# Shaping a minibinder for a YjbQ family protein

Our target is a YjbQ family protein from Chloroflexota: MQISSAPAVAVQLRRLMLETREPIQFLDITDEVLDLVRDVGLRQGVVTIFSRHTTAAVCIQEDEPLLLEDLREFLQRSAPAHAHYRHNDFRVRTVHMHDDESPNGHAHCLQLMLGTSENVPVEHGELLLGTWQRIFVVELDGPRPAREVIIQAVGSAD

And here is our starting minibinder, 65 residues long: RRRVRVRLTGGGIIAIIDEPDAPDSDDDYYDGGDLLFDFYIDTDDDDEDYQIALASIRAAAAAAQ

Backbone model:
């Protein structure tokens, strides 16, 4: 009946749990994404990198230590931790309140600006990152014992 | 069962947790210097699996101090 000529679709997902140690921290996960692409044998497709937290982001940037210091300071100026945020008004807020919540309105604002996810194309078995591009999880409300980030490869393998 | 690998990265400790019964990967590609733990969790409960993974991160962090 059916003669299959369609390429096989490969799908593989890994969960990353990352310890963070600083209020704002860039954690390079490029090697973990490369490992997933290699282990799947992905030839053409995409890898999605997705933060499961509204206070931790994903971005692609250069891994240069002085630049990362500049970026950290830029984030701190853009939404200062000590500024007023209605989300932190625990006397008024009732939705999604937790007994041990710390003031984190700034982290939500920063996460909105940086974004929750990235998608990196794969062609000829290679992630199409430029020479200076690295994939970062960005902690915005640290320290945290474990941040959960999903990496998922979808595409064709040999 | 799921494979859990715990590695040192430049920014701290990371646990990489496979989906249940994911195909085994070939470890010959890894530089073994950054890998702290490599083990399997085999429970009936996803929440328990994640708590074991969390404990492994804490154990790795304590060992690295």
């Amino acid at each position: 009946m059916q003669i299959s000529s369609a390429p096989a679709v490969a799908v593989q997902l890994r969960r990353l749990m990352l310890e963070t140690r600083e209020p704002i921290q860039f954690l390079d996960i490029t090697d973990e994404v490369l490992d997933l692409v290699r282990d799947v044998g992905l030839r053409q497709g995409v890898v999605t990198i997705f933060s499961r937290h509204t206070t931790a982001a994903v971005c692609i940037q250069e891994d240069e230590p002085l630049l990362l210091e500049d970026l950290r300071e830029f984030l701190q100026r853009s939404a200062p931790a000590h500024a007023h945020y209605r989300h932190n008004d625990f006397r008024v807020r009732t939705v999604h309140m937790h007994d041990d919540e710390s003031p984190n309105g700034h982290a939500h604002c920063l996460q909105l600006m940086l974004g929750t996810s990235e998608n990196v194309p794969v062609e000829h078995g290679e992630l199409l990152l430029g020479t200076w591009q690295r994939i970062f999880v960005v902690e915005l409300d640290g320290p945290r014992p474990a941040r959960e980030v999903i990496i998922q490869a979808v595409g064709s393998a040999d | 069962r799921r494979r859990v690998r715990v590695r040192l990265t430049g920014g701290g400790i990371i646990a990489i947790i496979d989906e249940p019964d994911a195909p085994d990967s070939d470890d010959d590609y890894y530089d073994g210097g950054d890998l702290l733990f490599d083990f399997y969790i085999d429970t009936d409960d996803d929440d328990e699996d994640y708590q074991i993974a969390l404990a492994s991160i804490r154990a790795a962090a304590a060992a690295a101090q």

The site centres on a target strand that includes Arg15 and Met17, and the binder's second strand pairs with it, backbone to backbone. The binder's helix rests on target Met17, while its first strand and loop residues reach a target helix carrying Glu32, Asp35, Arg38 and Asp39.

Nothing here has been assayed; every structure and every effect on binding is a model's prediction. We build each design on the running best and compare the two.

## The paired strand and its surroundings

First up is E19R/Y29Q, and predicted affinity worsens. Both changes sit in binder loop positions, where Glu19 lies against target Leu13 and Tyr29 against target Arg38. Their replacements only graze the target, and binder Tyr30 loses target Asp35. Looser loop packing may be the cost, so we keep the start.

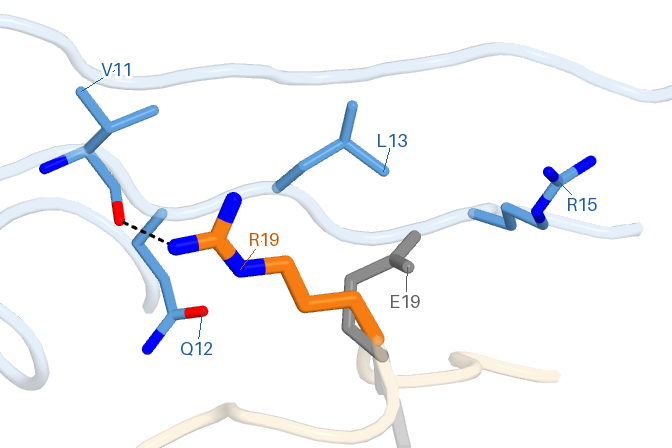
E19R near target Val11, Gln12 and Leu13, with the old side chain gray, the new one orange and target residues blue. Throughout, dashed lines are the polar contacts of just the one model drawn; the text counts only contacts that most of the models share.

The consequence of A53S/I57T is weakened predicted binding. On the binder's helix, Ile57 rests against target Met17 and Ala53 brushes it. The model cannot place this variant reliably, but small polar side chains plausibly make a poorer cover for a greasy methionine.

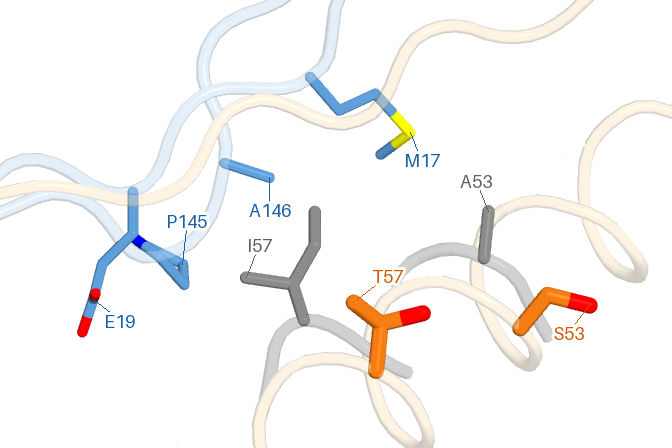
I57T and A53S, laid onto the earlier design's pose, near target Met17, Glu19, Pro145 and Ala146.

If we introduce R7N/A22N, we see far looser binding in the prediction. Binder Arg7, on the first strand, forms a salt bridge with target Glu32, and loop residue Ala22 grazes target Gln12. Asparagine cannot keep that charge pair, but without a dependable structure we cannot say which change matters.

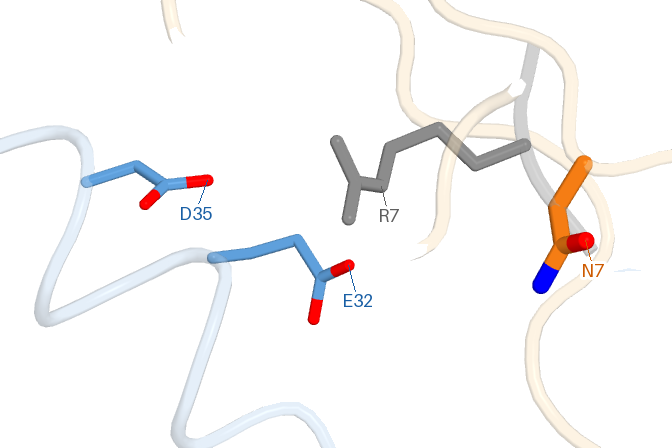
R7N, overlaid on the earlier pose, with target Glu32 and Asp35.

Honestly, the E19R/A22G mutant looks like a big step backward in the model. No clear binding arrangement emerges. Arginine reverses the binder's charge beside target Leu13, and glycine adds flexibility near target Gln12; either might unsettle this loop.

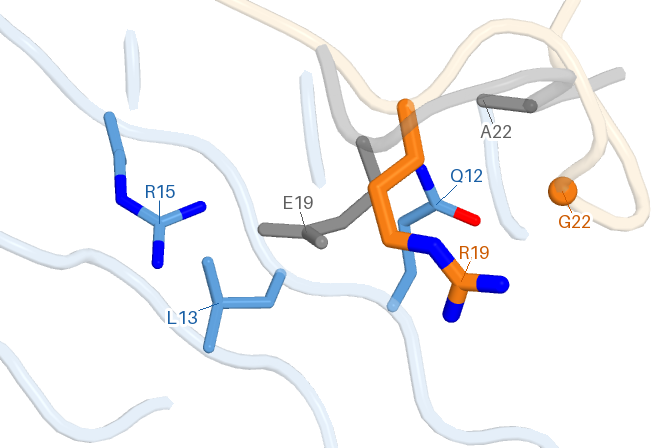
E19R and A22G beside target Gln12, Leu13 and Arg15.

Next comes R2V/I13T, and computed affinity worsens sharply. Removing binder Arg2 from the first strand should ease repulsion with target Arg15, yet the variant finds no convincing position. Binder Ile13 pairs its backbone with target Glu19, which threonine could also do, so the contacts leave this loss unexplained.

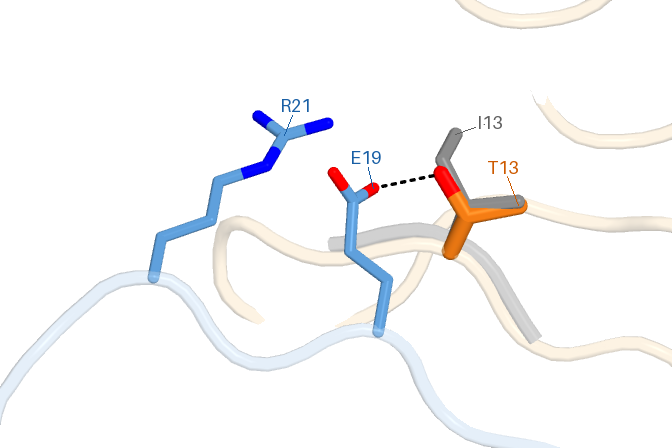
I13T with target Glu19 and Arg21.

The predicted consequence of I13R/I17Q is greatly weakened binding. Both binder isoleucines belong to the pairing strand, and Ile17 also lies across target Arg15 and Met17. The new contacts are uncertain, but losing branched, strand-favoring hydrophobic residues may undermine both shape and packing.

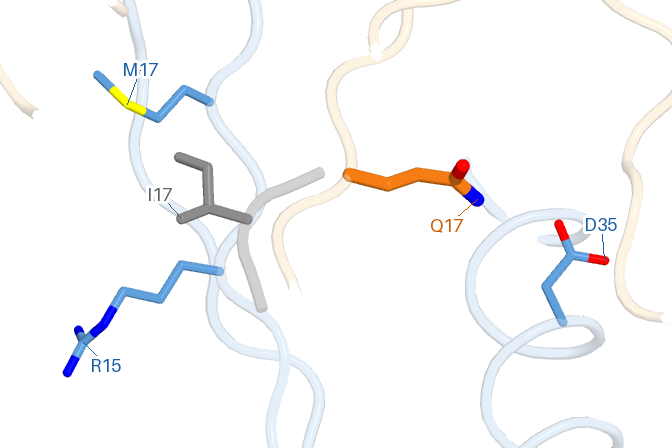
I17Q, superimposed on the earlier pose, near target Arg15 and Met17.

If we introduce I13H/L54V, we can expect much looser binding. Histidine puts a polar ring on the binder strand opposite target Glu19, and valine shortens a helix residue that skims target Met17, Pro145 and Ala146. With no trustworthy placement, we cannot separate their effects.

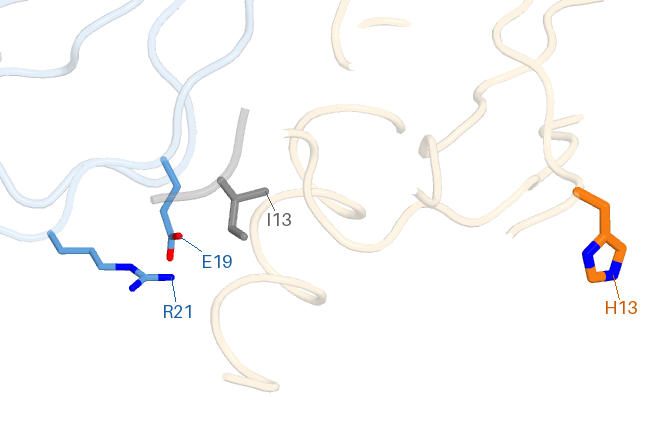
I13H, set onto the earlier pose, beside target Glu19 and Arg21.

Honestly, R7V/E19Q looks like a wash in the prediction. Binder Val7 gives up the salt bridge to target Glu32, while Gln19 settles against target Gln12 and hydrogen-bonds to the backbone of Leu13. Among other shifts, binder Arg5 gains a salt bridge to target Asp35, and binder Gly11 and Ser25 lose contacts. Gains seem to offset losses, and the start remains the running best.

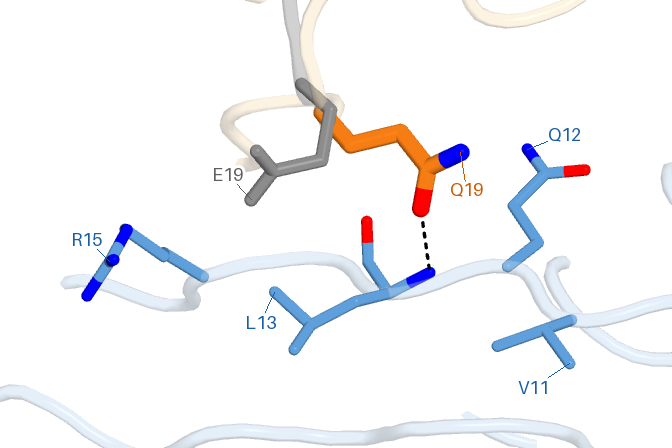
E19Q alongside target Val11, Gln12 and Leu13.

Now E19M/A61R: modelled affinity worsens. Methionine removes a polar group from the binder loop by target Leu13, and arginine replaces a helix alanine that hardly reaches target Glu19. The complex is too uncertain to show what either new side chain does.

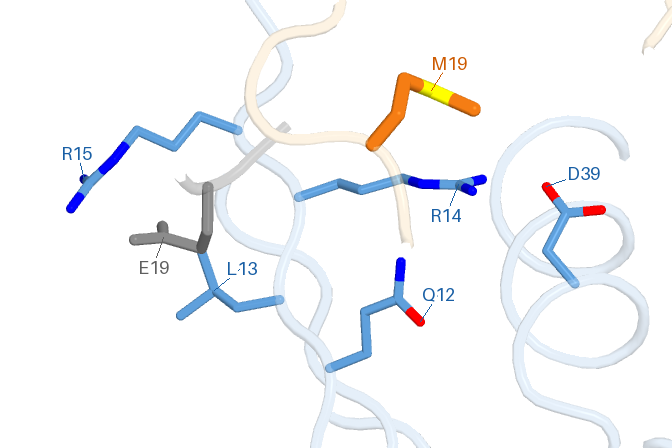
E19M, laid over the earlier pose, near target Gln12, Leu13, Arg14 and Arg15.

The consequence of I14M/Q65A is essentially preserved binding, as computed. On the pairing strand, binder Ile14 touches target Leu16, Leu18 and Glu32; methionine keeps the latter two, apparently an adequate hydrophobic substitute. The binder's last residue has no lasting contact either way. We carry neither change forward.

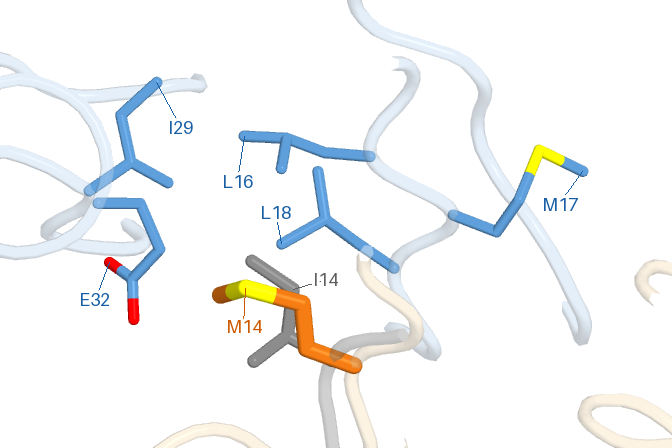
I14M among target Leu16, Leu18, Ile29 and Glu32.

If we introduce A15V/L36Y, the model gives us looser binding. Binder Ala15 pairs its backbone with target Met17, while Leu36, on the binder's third strand, has no consistent target contact. Extra bulk could crowd the interface or the binder's own fold, though we have no reliable structure to check.

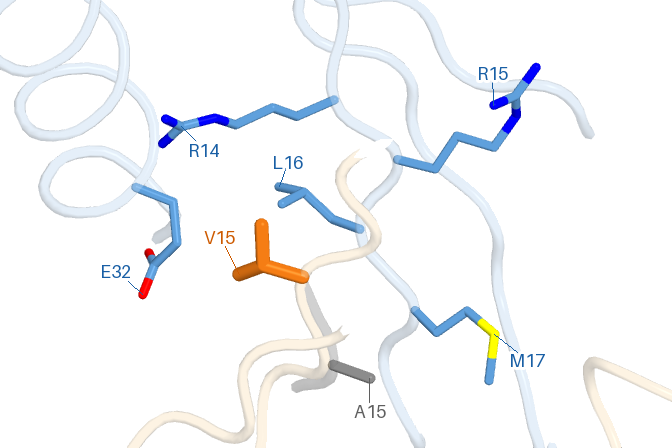
A15V with target Arg15, Leu16 and Met17.

## The binder helix and the ends of the pairing strand

Honestly, the G12T/A61R mutant looks like a large improvement in predicted binding. Binder Gly12 only brushes target Arg21, whereas Thr12 nestles against target Leu27. On the helix, Arg61 reaches where alanine hardly could, forming a salt bridge with target Glu19 and lying along Arg21 despite their like charges. Binder Tyr50, Ala53 and Ile57 gain packing, although Ile14 loses some and Gly11 loses a hydrogen bond.

The helix may simply be better seated. Remember, though, that A61R fares worse alongside E19M, so the credit goes to the pair. This becomes the running best.

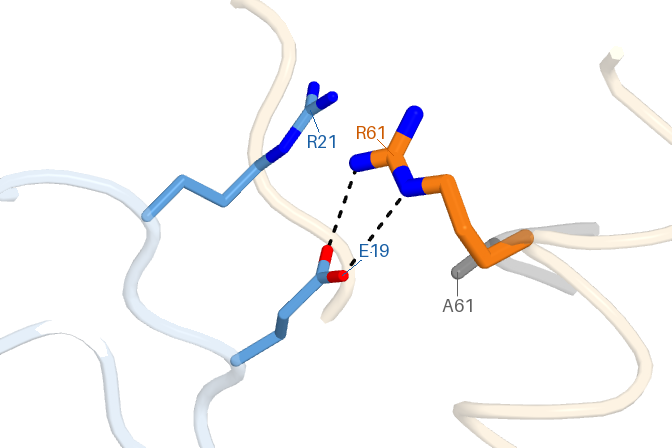
A61R with target Glu19 and Arg21.

On that background we have I57M/R58G, and predicted affinity is roughly maintained. Binder Met57 keeps isoleucine's contacts with target Met17 and Glu19 and adds Leu18 and Ala146. Gly58 drops a glancing contact with target Pro145, and binder Tyr50 loses target Ala146. Glycine's cost to a helix may cancel the broader packing. We keep neither change.

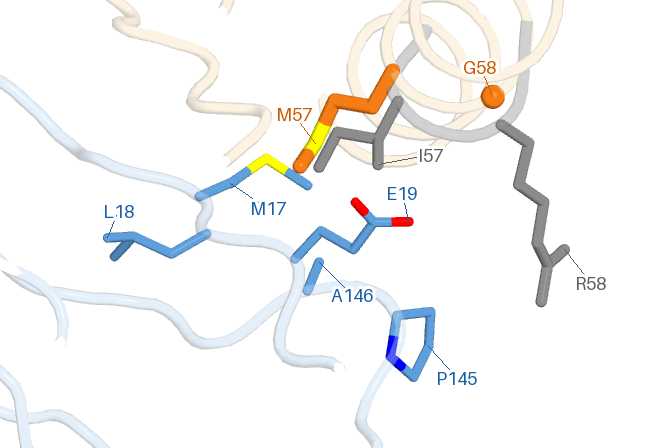
I57M and R58G near target Met17, Leu18, Glu19, Pro145 and Ala146.

The consequence of R5Y/Y50W is severely weakened binding in the model. Binder Arg5 sits near the like-charged target Arg14, and Tyr50, on the helix, fits against target Met17 and Ala146. Tryptophan may be too large there, or tyrosine may disturb the first strand; the variant's position is too doubtful to tell.

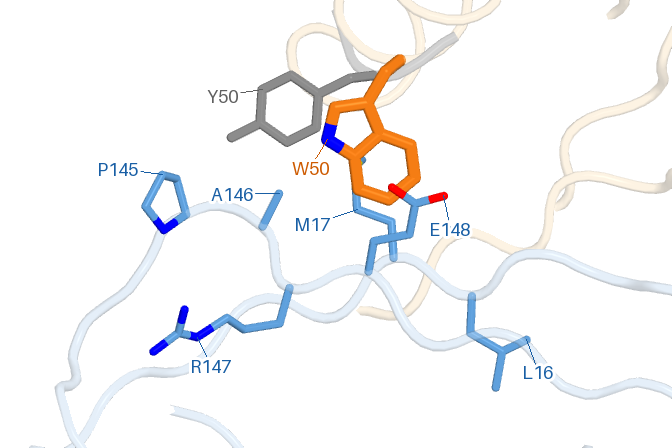
Y50W beside target Met17, Pro145 and Ala146.

If we introduce E19W/L54Y, what we see is far looser computed binding. Binder Glu19 touches target Gln12 and Leu13 and hydrogen-bonds to the latter's backbone. Tryptophan holds Leu13 through packing and backbone pairing, but loses Gln12 and the side-chain bond. Binder Tyr54 meets target Pro145, as leucine does. Lost polar contact or added bulk may contribute.

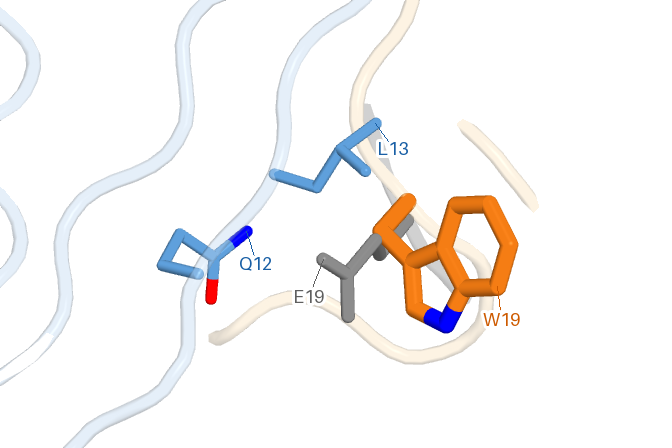
E19W next to target Gln12 and Leu13.

Frankly, I13M/A22R looks like a long step backward in predicted affinity. Yet binder Met13 keeps isoleucine's pairing and packing with target Glu19, and Arg22, like alanine, just skims target Gln12. Binder Glu19 does lose its hydrogen bond to target Leu13, but that hardly explains so large a drop.

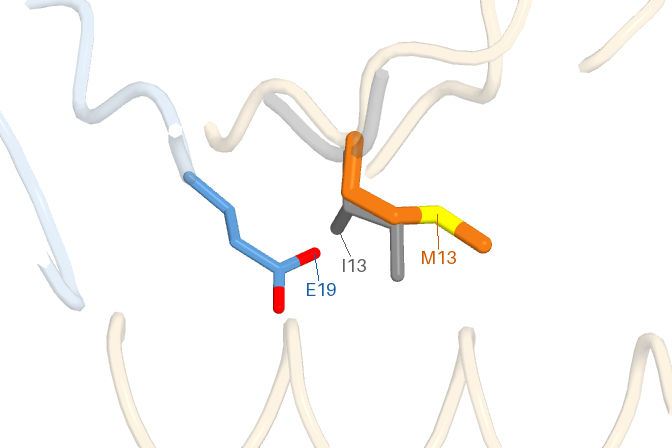
I13M beside target Glu19.

## The charged residues flanking the strand pair

We turn to T9R/D49L, and predicted affinity improves. On the first strand, binder Thr9 scarcely reaches target Glu32; the longer Arg9 forms a salt bridge with it and hydrogen-bonds to the backbone of target Asp28. On the helix, Asp49 has no stable contact, whereas Leu49 leans on target Arg15, presumably along its hydrocarbon stem. Binder Asp46 also gains a salt bridge to target Arg52. Either change could be helping, and both enter the running best.

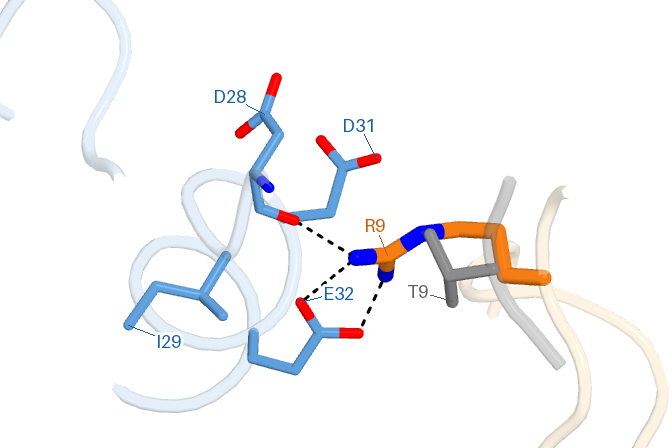
T9R near target Asp28, Ile29, Asp31 and Glu32.

The consequence of I16D/D18E is weakened modelled binding. On the pairing strand, binder Ile16 lies against target Arg14 and Leu16, while Asp18 forms a salt bridge with that arginine. Asp16 takes over the bridge and still touches Leu16, but Glu18 makes only faint contact, and binder Asp46 loses target Arg52. We seem to have moved a charge pair at the price of hydrophobic packing, so the running best stands.

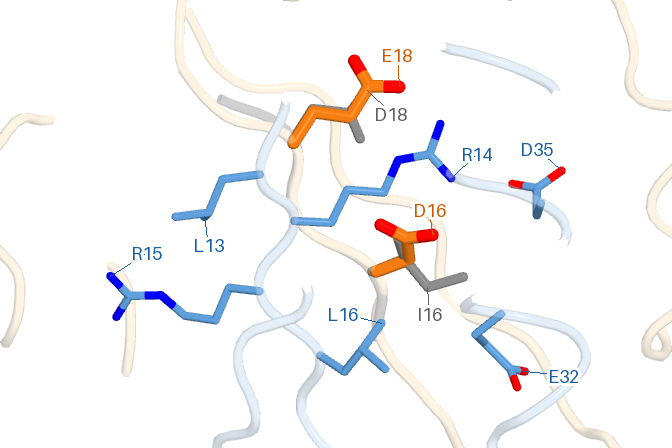
I16D and D18E with target Leu13, Arg14, Arg15 and Leu16.

## The interface as a whole

The best design overall carries T9R/G12T/D49L/A61R and is predicted to bind far better than the start, with a confidently modelled interface: RRRVRVRLRGGTIIAIIDEPDAPDSDDDYYDGGDLLFDFYIDTDDDDELYQIALASIRAARAAAQ

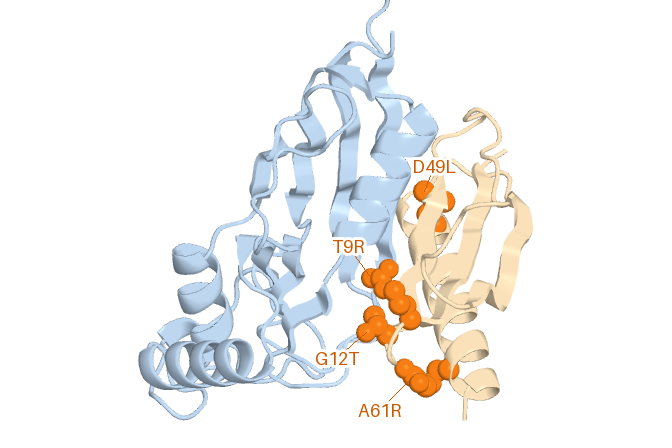
The final complex, with the target pale blue, the binder pale orange and side chains that differ from the start as orange spheres.

So what does this target want? The predictions favor a binder strand whose Ile13, Ala15 and Ile17 pair with the backbone of target Glu19, Met17 and Arg15. Along that strand, they favor hydrophobic side chains at binder positions 14 and 16, and aspartate at 18 for target Arg14. From the binder's helix, Tyr50, Ala53, Leu54 and Ile57 supply a largely nonpolar cover for target Met17, Pro145 and Ala146.

Around that core, they favor side chains that reach a partner: binder Arg9 and Arg61 for target Glu32 and Glu19, and binder Thr12 and Leu49 for target Leu27 and Arg15. Binder position 19 appears to suit glutamate or glutamine, which can hydrogen-bond to the backbone of target Leu13.

Because the changes come in pairs, the warnings are tentative. On the binder, the predictions argue against replacing Ile13 or Ala22, putting polar residues at 16, 17 or 57, and adding bulk at 15, 50 or 54.